# Side-chain changes in an antibody against a bacterial CPXCG protein

A glutamine in a short, cysteine-flanked loop marked the binding site on the target, a bacterial CPXCG motif-containing cysteine-rich protein. Two heavy-chain loops of the starting antibody Fv met it through their backbones, amid a largely acidic surface. All structures and changes in binding described here were predicted, not measured.

Target: MMAELLPATVQCPHCWESIEVLVDPSVEEQEYVEDCQVCCQPLLFTVQLPFGSDSPQVEVRPENE

Starting design: VH: QVQLVESGGGVVQPGRSLRLSCAASGFTFSLENMHWVRQAPGKGLEWVAVITSKRGNKYYTDSVKGRFTISRDNSKNTLYLQMNTLRAEDTAVYYCARWKYIKRYDDPELENVWGKGTTVTVSS VL: DIQMTQSPSSLSASVGDRVTITCRASQSIRINLNWYQQKPGKAPKLLIYAADNLESGVPSRFSGSGSGTDFTLTISSLQPEDFATYYCQQFYSLPRTFGGGTKVEIK

A model of the two together, with the target as the first chain:
């Protein structure tokens, strides 16, 4: 499927820098680990795209604490 | 579809310099932290360096600090490793890599990607 | 720096055997450990991320367990395509570090 990914911006809890993530709009809920784009510390992302919304809800927590 | 291709390896004498390149395609290179990893002949994997996608922060393993410089050109989707003052112990296959851990959805373009490697041999 | 100690360094096994590989970290890394498979002449392939999460497309005979300092990769029934070298790697902190590898060979 060639659905366009949605950008979302969050703050890294380690370094407080803004980072951009790409959200698949075809998936209503997802949880994953990625390293921070600034400090390279691992982050746990929780993403929710409520029914009928095009505004993903993105939370990020430290994966290593 | 997602691809990393290293180049620039070769045979060089100790004390000389070499620059490796890693051409990226099939993903948004400017958003990804990029790594170099090496493997000496018959040996295990050794992480060498990372450059972050924002701010371009650079981190290195101790054995290469002050001699190697990681860099990137986002307009060319290319990662570089400048290796100065080469030593025999730098002899290895050098891989570039993008490390992602996927739970979001089953898309192979978002998985971990390693290049094929380029060989650096440092000998007199 | 966090040292990763893998054991055994090599093992011989037959198709169908249960194989267990261990990895020990020099300090707690919680669950921030990956397992890779590498075949000769190829780049490593991620099998398991964050201790026990199976990567997409990896057969279910592979499993991971552990937290803190002690981690295990298990292959429940070894297949011909599983003969390879396996590496653990911590992603708790920089520098990222790998275990020394475990070569799984045909008996």
């Amino acid at each position: 499927m060639m659905a366009e990914l949605l950008p979302a911006t969050v703050q890294c809890p380690h370094c407080w820098e803004s980072i951009e993530v790409l959200v698949d709009p075809s998936v209503e809920e997802q949880e994953y680990v990625e390293d921070c784009q600034v400090c390279c510390q691992p982050l746990l992302f929780t993403v929710q795209l409520p029914f009928g919304s095009d505004s993903p809800q993105v939370e990020v927590r430290p994966e290593n604490e | 579809q997602v691809q990393l291709v290293e180049s620039g390896g070769g045979v060089v004498q100790p004390g000389r310099s070499l620059r490796l390149s890693c051409a990226a395609s099939g993903f948004t290179f400017s958003l990804e932290n990029m790594h170099w990893v090496r493997q000496a002949p018959g040996k295990g994997l050794e992480w060498v360096a990372v450059i972050t996608s924002k701010r371009g922060n650079k981190y290195y393993t101790d054995s290469v600090k002050g001699r190697f410089t990681i860099s990137r050109d986002n307009s060319k989707n290319t990662l570089y490793l400048q290796m100065n003052t080469l030593r025999a112990e730098d002899t290895a296959v050098y891989y570039c890599a993008r490390w992602k851990y996927i739970k979001r959805y089953d898309d192979p373009e978002l998985e971990n990607v390693w290049g094929k490697g380029t060989t650096v041999t440092v000998s007199s | 720096d966090i040292q990763m100690t893998q054991s055994p360094s090599s093992l011989s096994a037959s198709v169908g055997d249960r194989v267990t590989i261990t990895c020990r970290a020099s300090q707690s890394i919680r669950i921030n450990l990956n397992w890779y498979q590498q075949k000769p002449g190829k780049a490593p392939k991620l099998l398991i991320y964050a201790a026990d999460n199976l990567e997409s497309g990896v057969p279910s005979r592979f499993s991971g367990s552990g937290s803190g300092t002690d981690f295990t990769l298990t292959i429940s029934s070894l297949q011909p395509e599983d003969f390879a070298t396996y590496y653990c790697q911590q992603f708790y902190s920089l520098p990222r570090t790998f275990g020394g590898g475990t070569k799984v060979e045909i008996k």

The prefixes H: and L: denote the binder's heavy and light chains, and unprefixed residues belong to the target. Numbering is sequential along each chain. Each variant was made from the current lead, initially the starting design.

## H:N33Q

According to the prediction, the H:N33Q variant bound far worse than the starting design and was discarded. In CDR-H1, H:Asn33 had hydrogen-bonded to the backbone of Cys36. Glutamine carries the same amide one methylene farther out, perhaps too far for this space, but the variant could not be placed reliably on the target.

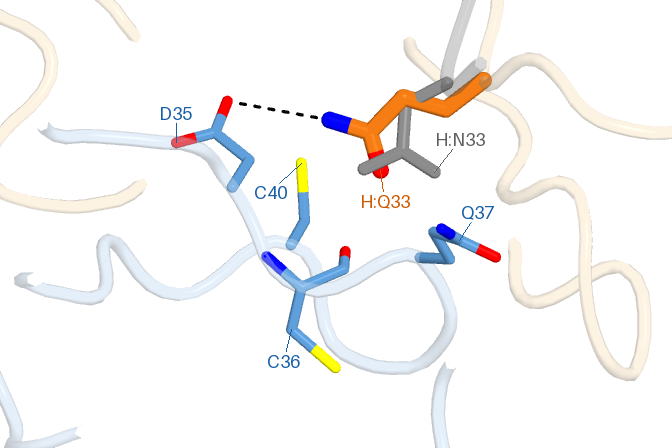
H:N33Q is shown near Cys36 and Gln37, with the old side chain gray, the new one orange and target residues blue. In every panel, a dashed line is a polar contact in that particular model; a bond that most other predictions lack is treated as absent in the text.

## H:D107F

Relative to the current lead, H:D107F made the antibody a better predicted binder, and it was kept. H:Asp107 in CDR-H3 had lacked a stable contact, whereas phenylalanine lay against Ala3, Glu4, Leu5 and Asp24. H:Ile102 also reached Tyr32, and H:Glu109 reached Leu5. The ring probably buried more surface while removing a negative charge from acidic surroundings.

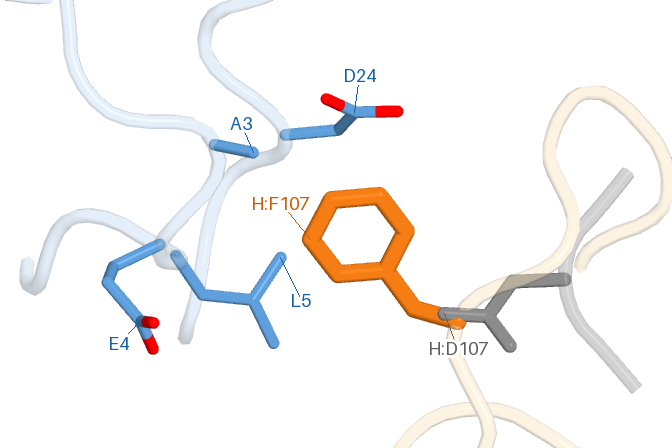
H:D107F is shown with Ala3, Glu4, Leu5 and Asp24.

## H:Y105H + H:D106N

Given H:Y105H + H:D106N, the variant was expected to surpass the current lead in binding, and both changes were retained. H:Tyr105 had rested on Asp24 and Val27, while histidine only grazed Asp24. Its previously unengaged CDR-H3 neighbour, now H:Asn106, hydrogen-bonded to Ser26 and, through its backbone, to Asp24. Removing another carboxylate may have eased the loop's approach, although neither change was tested alone.

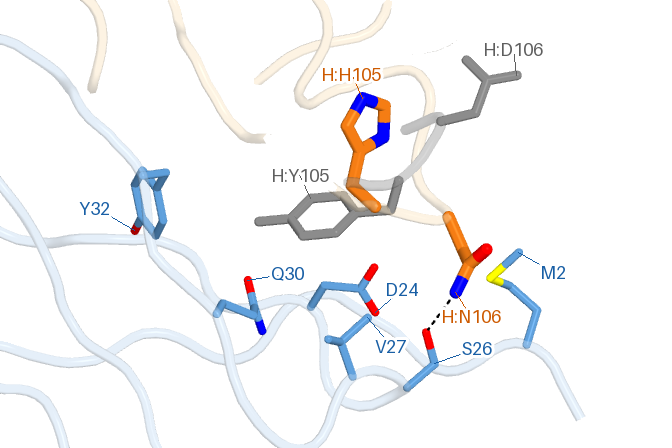
H:Y105H + H:D106N is shown with Asp24, Ser26 and Val27.

## H:S53K + H:I102S

The next pair, H:S53K + H:I102S, severely hurt predicted binding and was dropped. H:Ser53 in CDR-H2 had shared a backbone-to-backbone hydrogen bond with Gln37, which lysine merely leaned against. H:Leu31 also lost its bond to Gln37 and its contact with Glu20. H:Ser102 still touched Tyr32, as isoleucine had. Disruption around Gln37 was a plausible cause, but the smaller CDR-H3 side chain may have contributed.

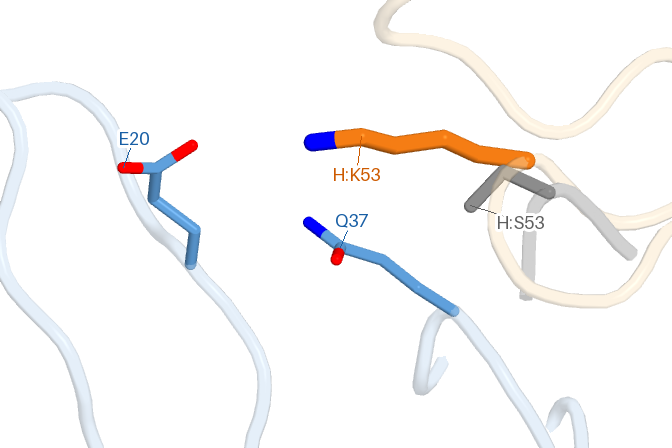
H:S53K is shown with Glu20 and Gln37.

## H:F107D

With the reversion H:F107D, modelled binding suffered, so phenylalanine stayed. The ring had spanned Ala3, Glu4, Leu5, Asp24 and Pro25, and aspartate kept only Leu5. This single change supported the inference that the patch suited a broad ring better than a short acid.

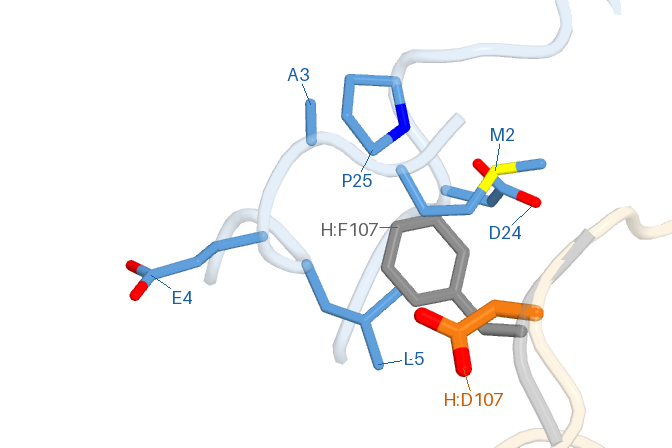
H:F107D is shown with Ala3, Glu4, Leu5, Asp24 and Pro25.

## H:F107D + L:Y92H

The H:F107D + L:Y92H variant was predicted to bind worse than the current lead and was set aside. Aspartate gave up the ring's packing and only brushed Leu5 and Asp24. In CDR-L3, L:His92 kept tyrosine's packing and main-chain bond to Asn64 but lost a bond to that residue's backbone. L:Asn32 also parted from Glu63 and Asn64. Since the reversion was unfavorable alone, histidine's effect remained unclear.

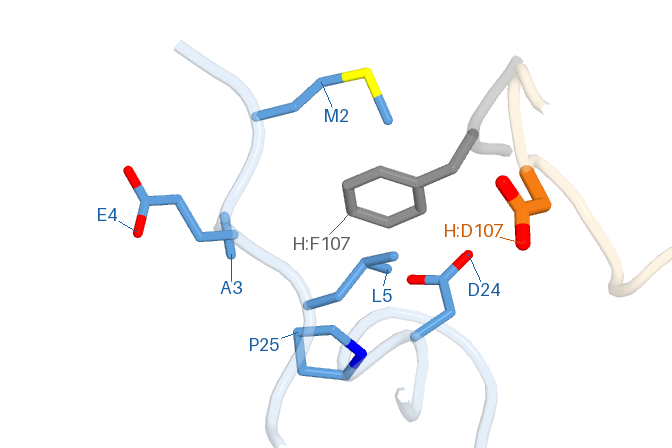
H:F107D is shown near Leu5, Asp24 and their neighbours.

## H:K54F + H:R55Y

Compared with the current lead, H:K54F + H:R55Y gave a poorer predicted binder and was not kept. In CDR-H2, H:Phe54 preserved lysine's contacts with Gln37 and Val38 but exchanged a hydrogen bond to the Ser18 backbone for packing against Ile19. H:Tyr55 stayed on Val38 and replaced arginine's salt bridge to Glu17 with a hydrogen bond and packing. The added aromatic surface apparently did not repay the loss of two positive charges beside an acidic strand.

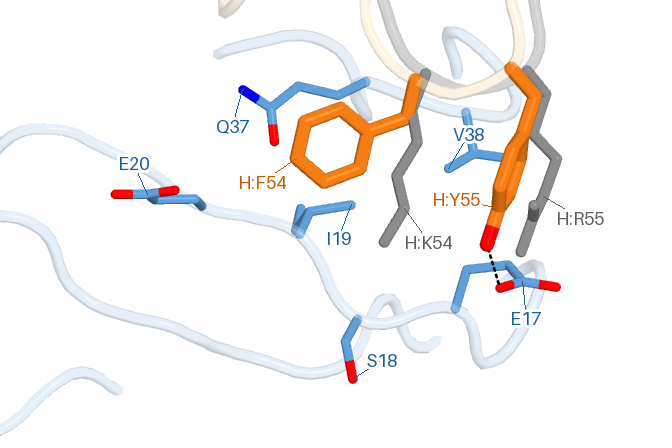
H:K54F + H:R55Y is shown with Glu17, Ser18, Ile19, Gln37 and Val38.

## H:L31G + H:R55K

Carrying H:L31G + H:R55K, the variant was expected to fall short of the current lead and was rejected. Glycine in CDR-H1 maintained the backbone bond to Gln37 but had no side chain to cover Glu20 and Leu22. H:Lys55 kept the Glu17 salt bridge without arginine's Val38 contact, and L:Leu94 left Cys40. With those polar bonds intact, lost packing or a more flexible loop seemed the likelier cost.

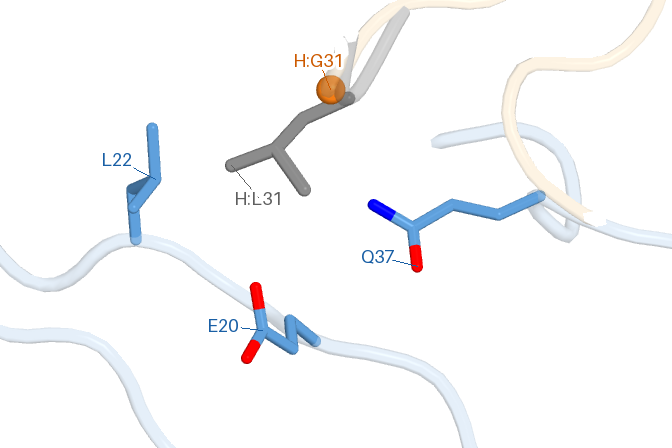
H:L31G is shown with Glu20, Leu22 and Gln37.

## H:T52S + L:N32L

The combination H:T52S + L:N32L hurt computed binding and went no further. H:Thr52 in CDR-H2 had nestled against Gln37 and Val38; serine held only Val38, adding a bond to its backbone. In CDR-L1, leucine added Pro42 to asparagine's contacts with Glu63 and Asn64. H:Ser53 gained a bond to the Gln37 backbone, and H:Tyr59 replaced L:Leu94 against Cys40. These contacts did not readily explain the decline.

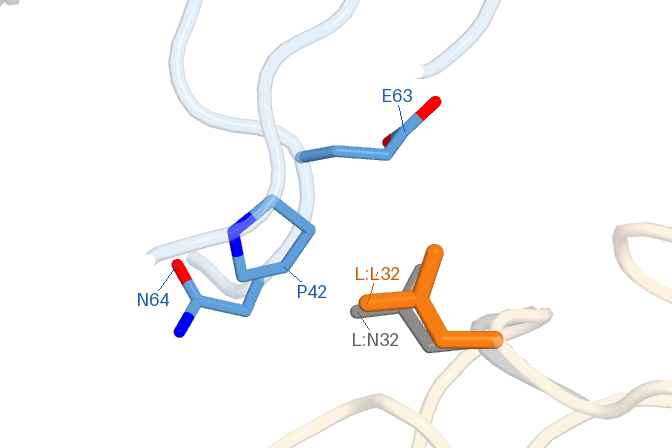
L:N32L is shown with Pro42, Glu63 and Asn64.

## H:T28F + L:N32A

In the case of H:T28F + L:N32A, predicted binding weakened and the current lead stood. In CDR-H1, phenylalanine settled onto Leu22, which threonine had scarcely reached. L:Ala32, however, lost asparagine's contacts with Glu63 and Asn64. Loosening the hold on the target's C-terminal tail may have outweighed the new packing.

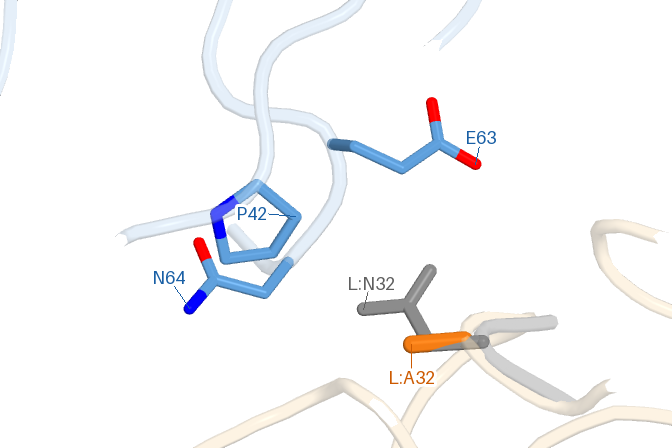
L:N32A is shown with Pro42, Glu63 and Asn64.

## H:L31Y + H:F107Y

By prediction, the H:L31Y + H:F107Y variant bound about as well as the current lead, which was retained. H:Tyr31 kept leucine's contacts and added a hydrogen bond to Glu20. H:Tyr107 covered much the same patch as phenylalanine, trading Glu4 for Met2 and bonding to the Ala3 backbone. Both positions seemed to tolerate tyrosine, perhaps because its new bonds roughly balanced those surrendered to water.

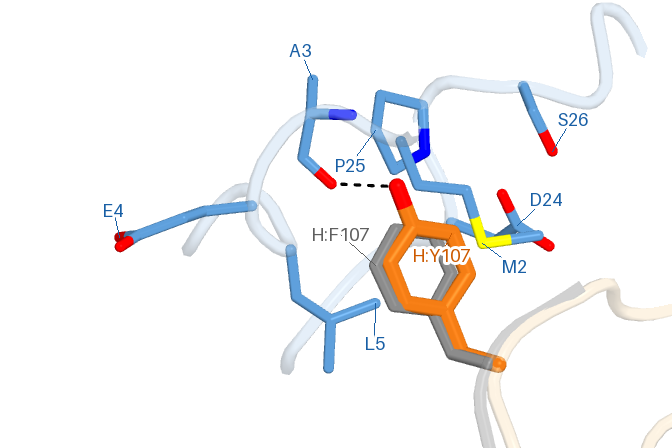
H:F107Y is shown with Met2, Ala3, Leu5, Asp24 and Pro25.

## H:L110I + L:A50T

Relative to the current lead, H:L110I + L:A50T made a poorer modelled binder and was discarded. Isoleucine in CDR-H3 touched Leu5 as leucine had, while threonine in CDR-L2 lost alanine's marginal contact with Glu63. The backbone bond from H:Asn106 to Asp24 disappeared, possibly because isoleucine, branching nearer the main chain, shifted the loop.

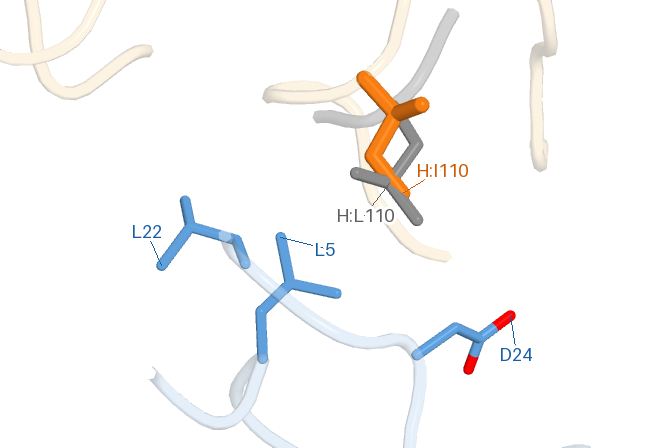
H:L110I is shown with Leu5, Leu22 and Asp24.

## L:F91R

Given L:F91R, the variant was expected to bind less well than the current lead and was dropped. L:Phe91 in CDR-L3 had lain against Val33 and Pro42. Arginine kept Val33 and formed a salt bridge with Asp35, but lost Pro42. In the heavy chain, H:Asn106 lost its bonds to Asp24 and Ser26, and H:Phe107 left Glu4. The ring may therefore have helped to seat the target in a way that added charge could not.

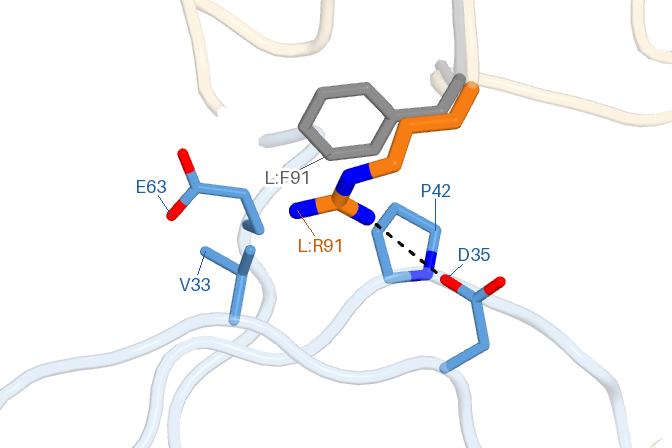
L:F91R is shown with Val33, Asp35, Pro42 and Glu63.

## L:R30Y + L:R96K

The pair L:R30Y + L:R96K helped predicted binding, and the variant became the current lead. L:Tyr30 in CDR-L1 lay along Asn64 and Glu65 as arginine had, without its bond to the Glu63 backbone. L:Lys96 in CDR-L3 preserved the Asp35 salt bridge but lost a bond to the Cys40 backbone. L:Phe91 gained contact with Glu63. The tail may have fitted better, although the contacts explained the gain poorly and neither change was isolated.

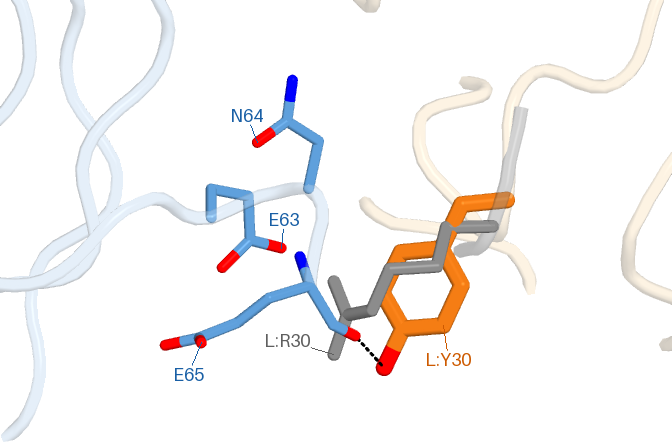
L:R30Y is shown with Glu63, Asn64 and Glu65.

## H:I102T + L:Y30R

With H:I102T + L:Y30R, computed binding suffered, and neither change was adopted. Threonine, like isoleucine, touched Tyr32. L:Arg30 recovered its bond to the Glu63 backbone but lost tyrosine's packing on Asn64 and Glu65. Although L:Tyr92 gained a bond to the Glu65 backbone, L:Phe91 left Glu63 and H:Asn106 lost its bond to Asp24. Either change could have been responsible.

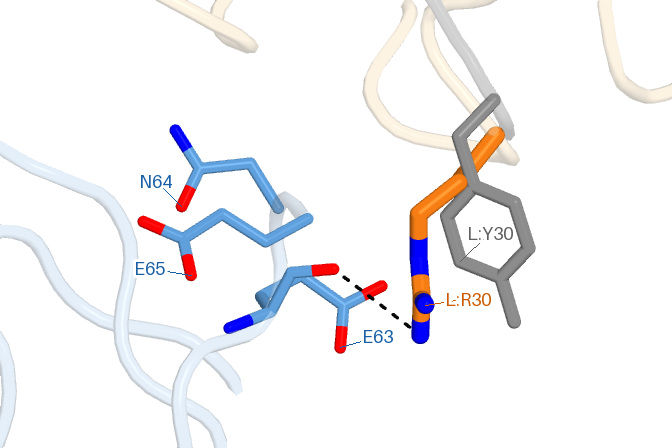
L:Y30R is shown with Glu63, Asn64 and Glu65.

## H:Y105H + H:D106N + H:D107F + L:R30Y + L:R96K

The best design combined these five changes. It was predicted to bind far better than the starting design, with a confidently modelled interface.

Final design: VH: QVQLVESGGGVVQPGRSLRLSCAASGFTFSLENMHWVRQAPGKGLEWVAVITSKRGNKYYTDSVKGRFTISRDNSKNTLYLQMNTLRAEDTAVYYCARWKYIKRHNFPELENVWGKGTTVTVSS VL: DIQMTQSPSSLSASVGDRVTITCRASQSIYINLNWYQQKPGKAPKLLIYAADNLESGVPSRFSGSGSGTDFTLTISSLQPEDFATYYCQQFYSLPKTFGGGTKVEIK

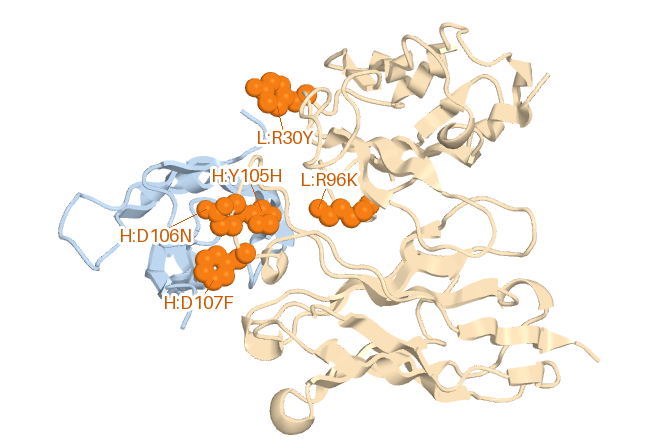
The final complex is shown with the target pale blue, the binder pale orange and the changed side chains as orange spheres.

Around Cys36, Gln37 and Val38, the predictions favored preserving the hydrogen-bond network, with compact polar residues at H:Asn33, H:Thr52 and H:Ser53. Both of the largest predicted losses involved a longer side chain there. Nearby, H:Leu31 covered Glu20 and Leu22, and tyrosine appeared an acceptable substitute.

In CDR-H3, the clearest preference was for an aromatic ring over an acid at H:Phe107, against the patch around Leu5 and Asp24. Neutral H:Asn106 was favored together with H:His105. Positive charges faced target acids, with H:Arg55 at Glu17, H:Lys100 at Glu34 and L:Lys96 at Asp35. The light chain also supplied packing, through L:Phe91 on Val33 and Pro42 and through L:Tyr30, L:Asn32 and L:Tyr92 along the tail.

The predictions argued against crowding the Gln37 loop or trading L:Phe91 for arginine. On the weaker evidence of paired changes, they also disfavored replacing the basic CDR-H2 residues with aromatics and shrinking H:Leu31 or H:Ile102.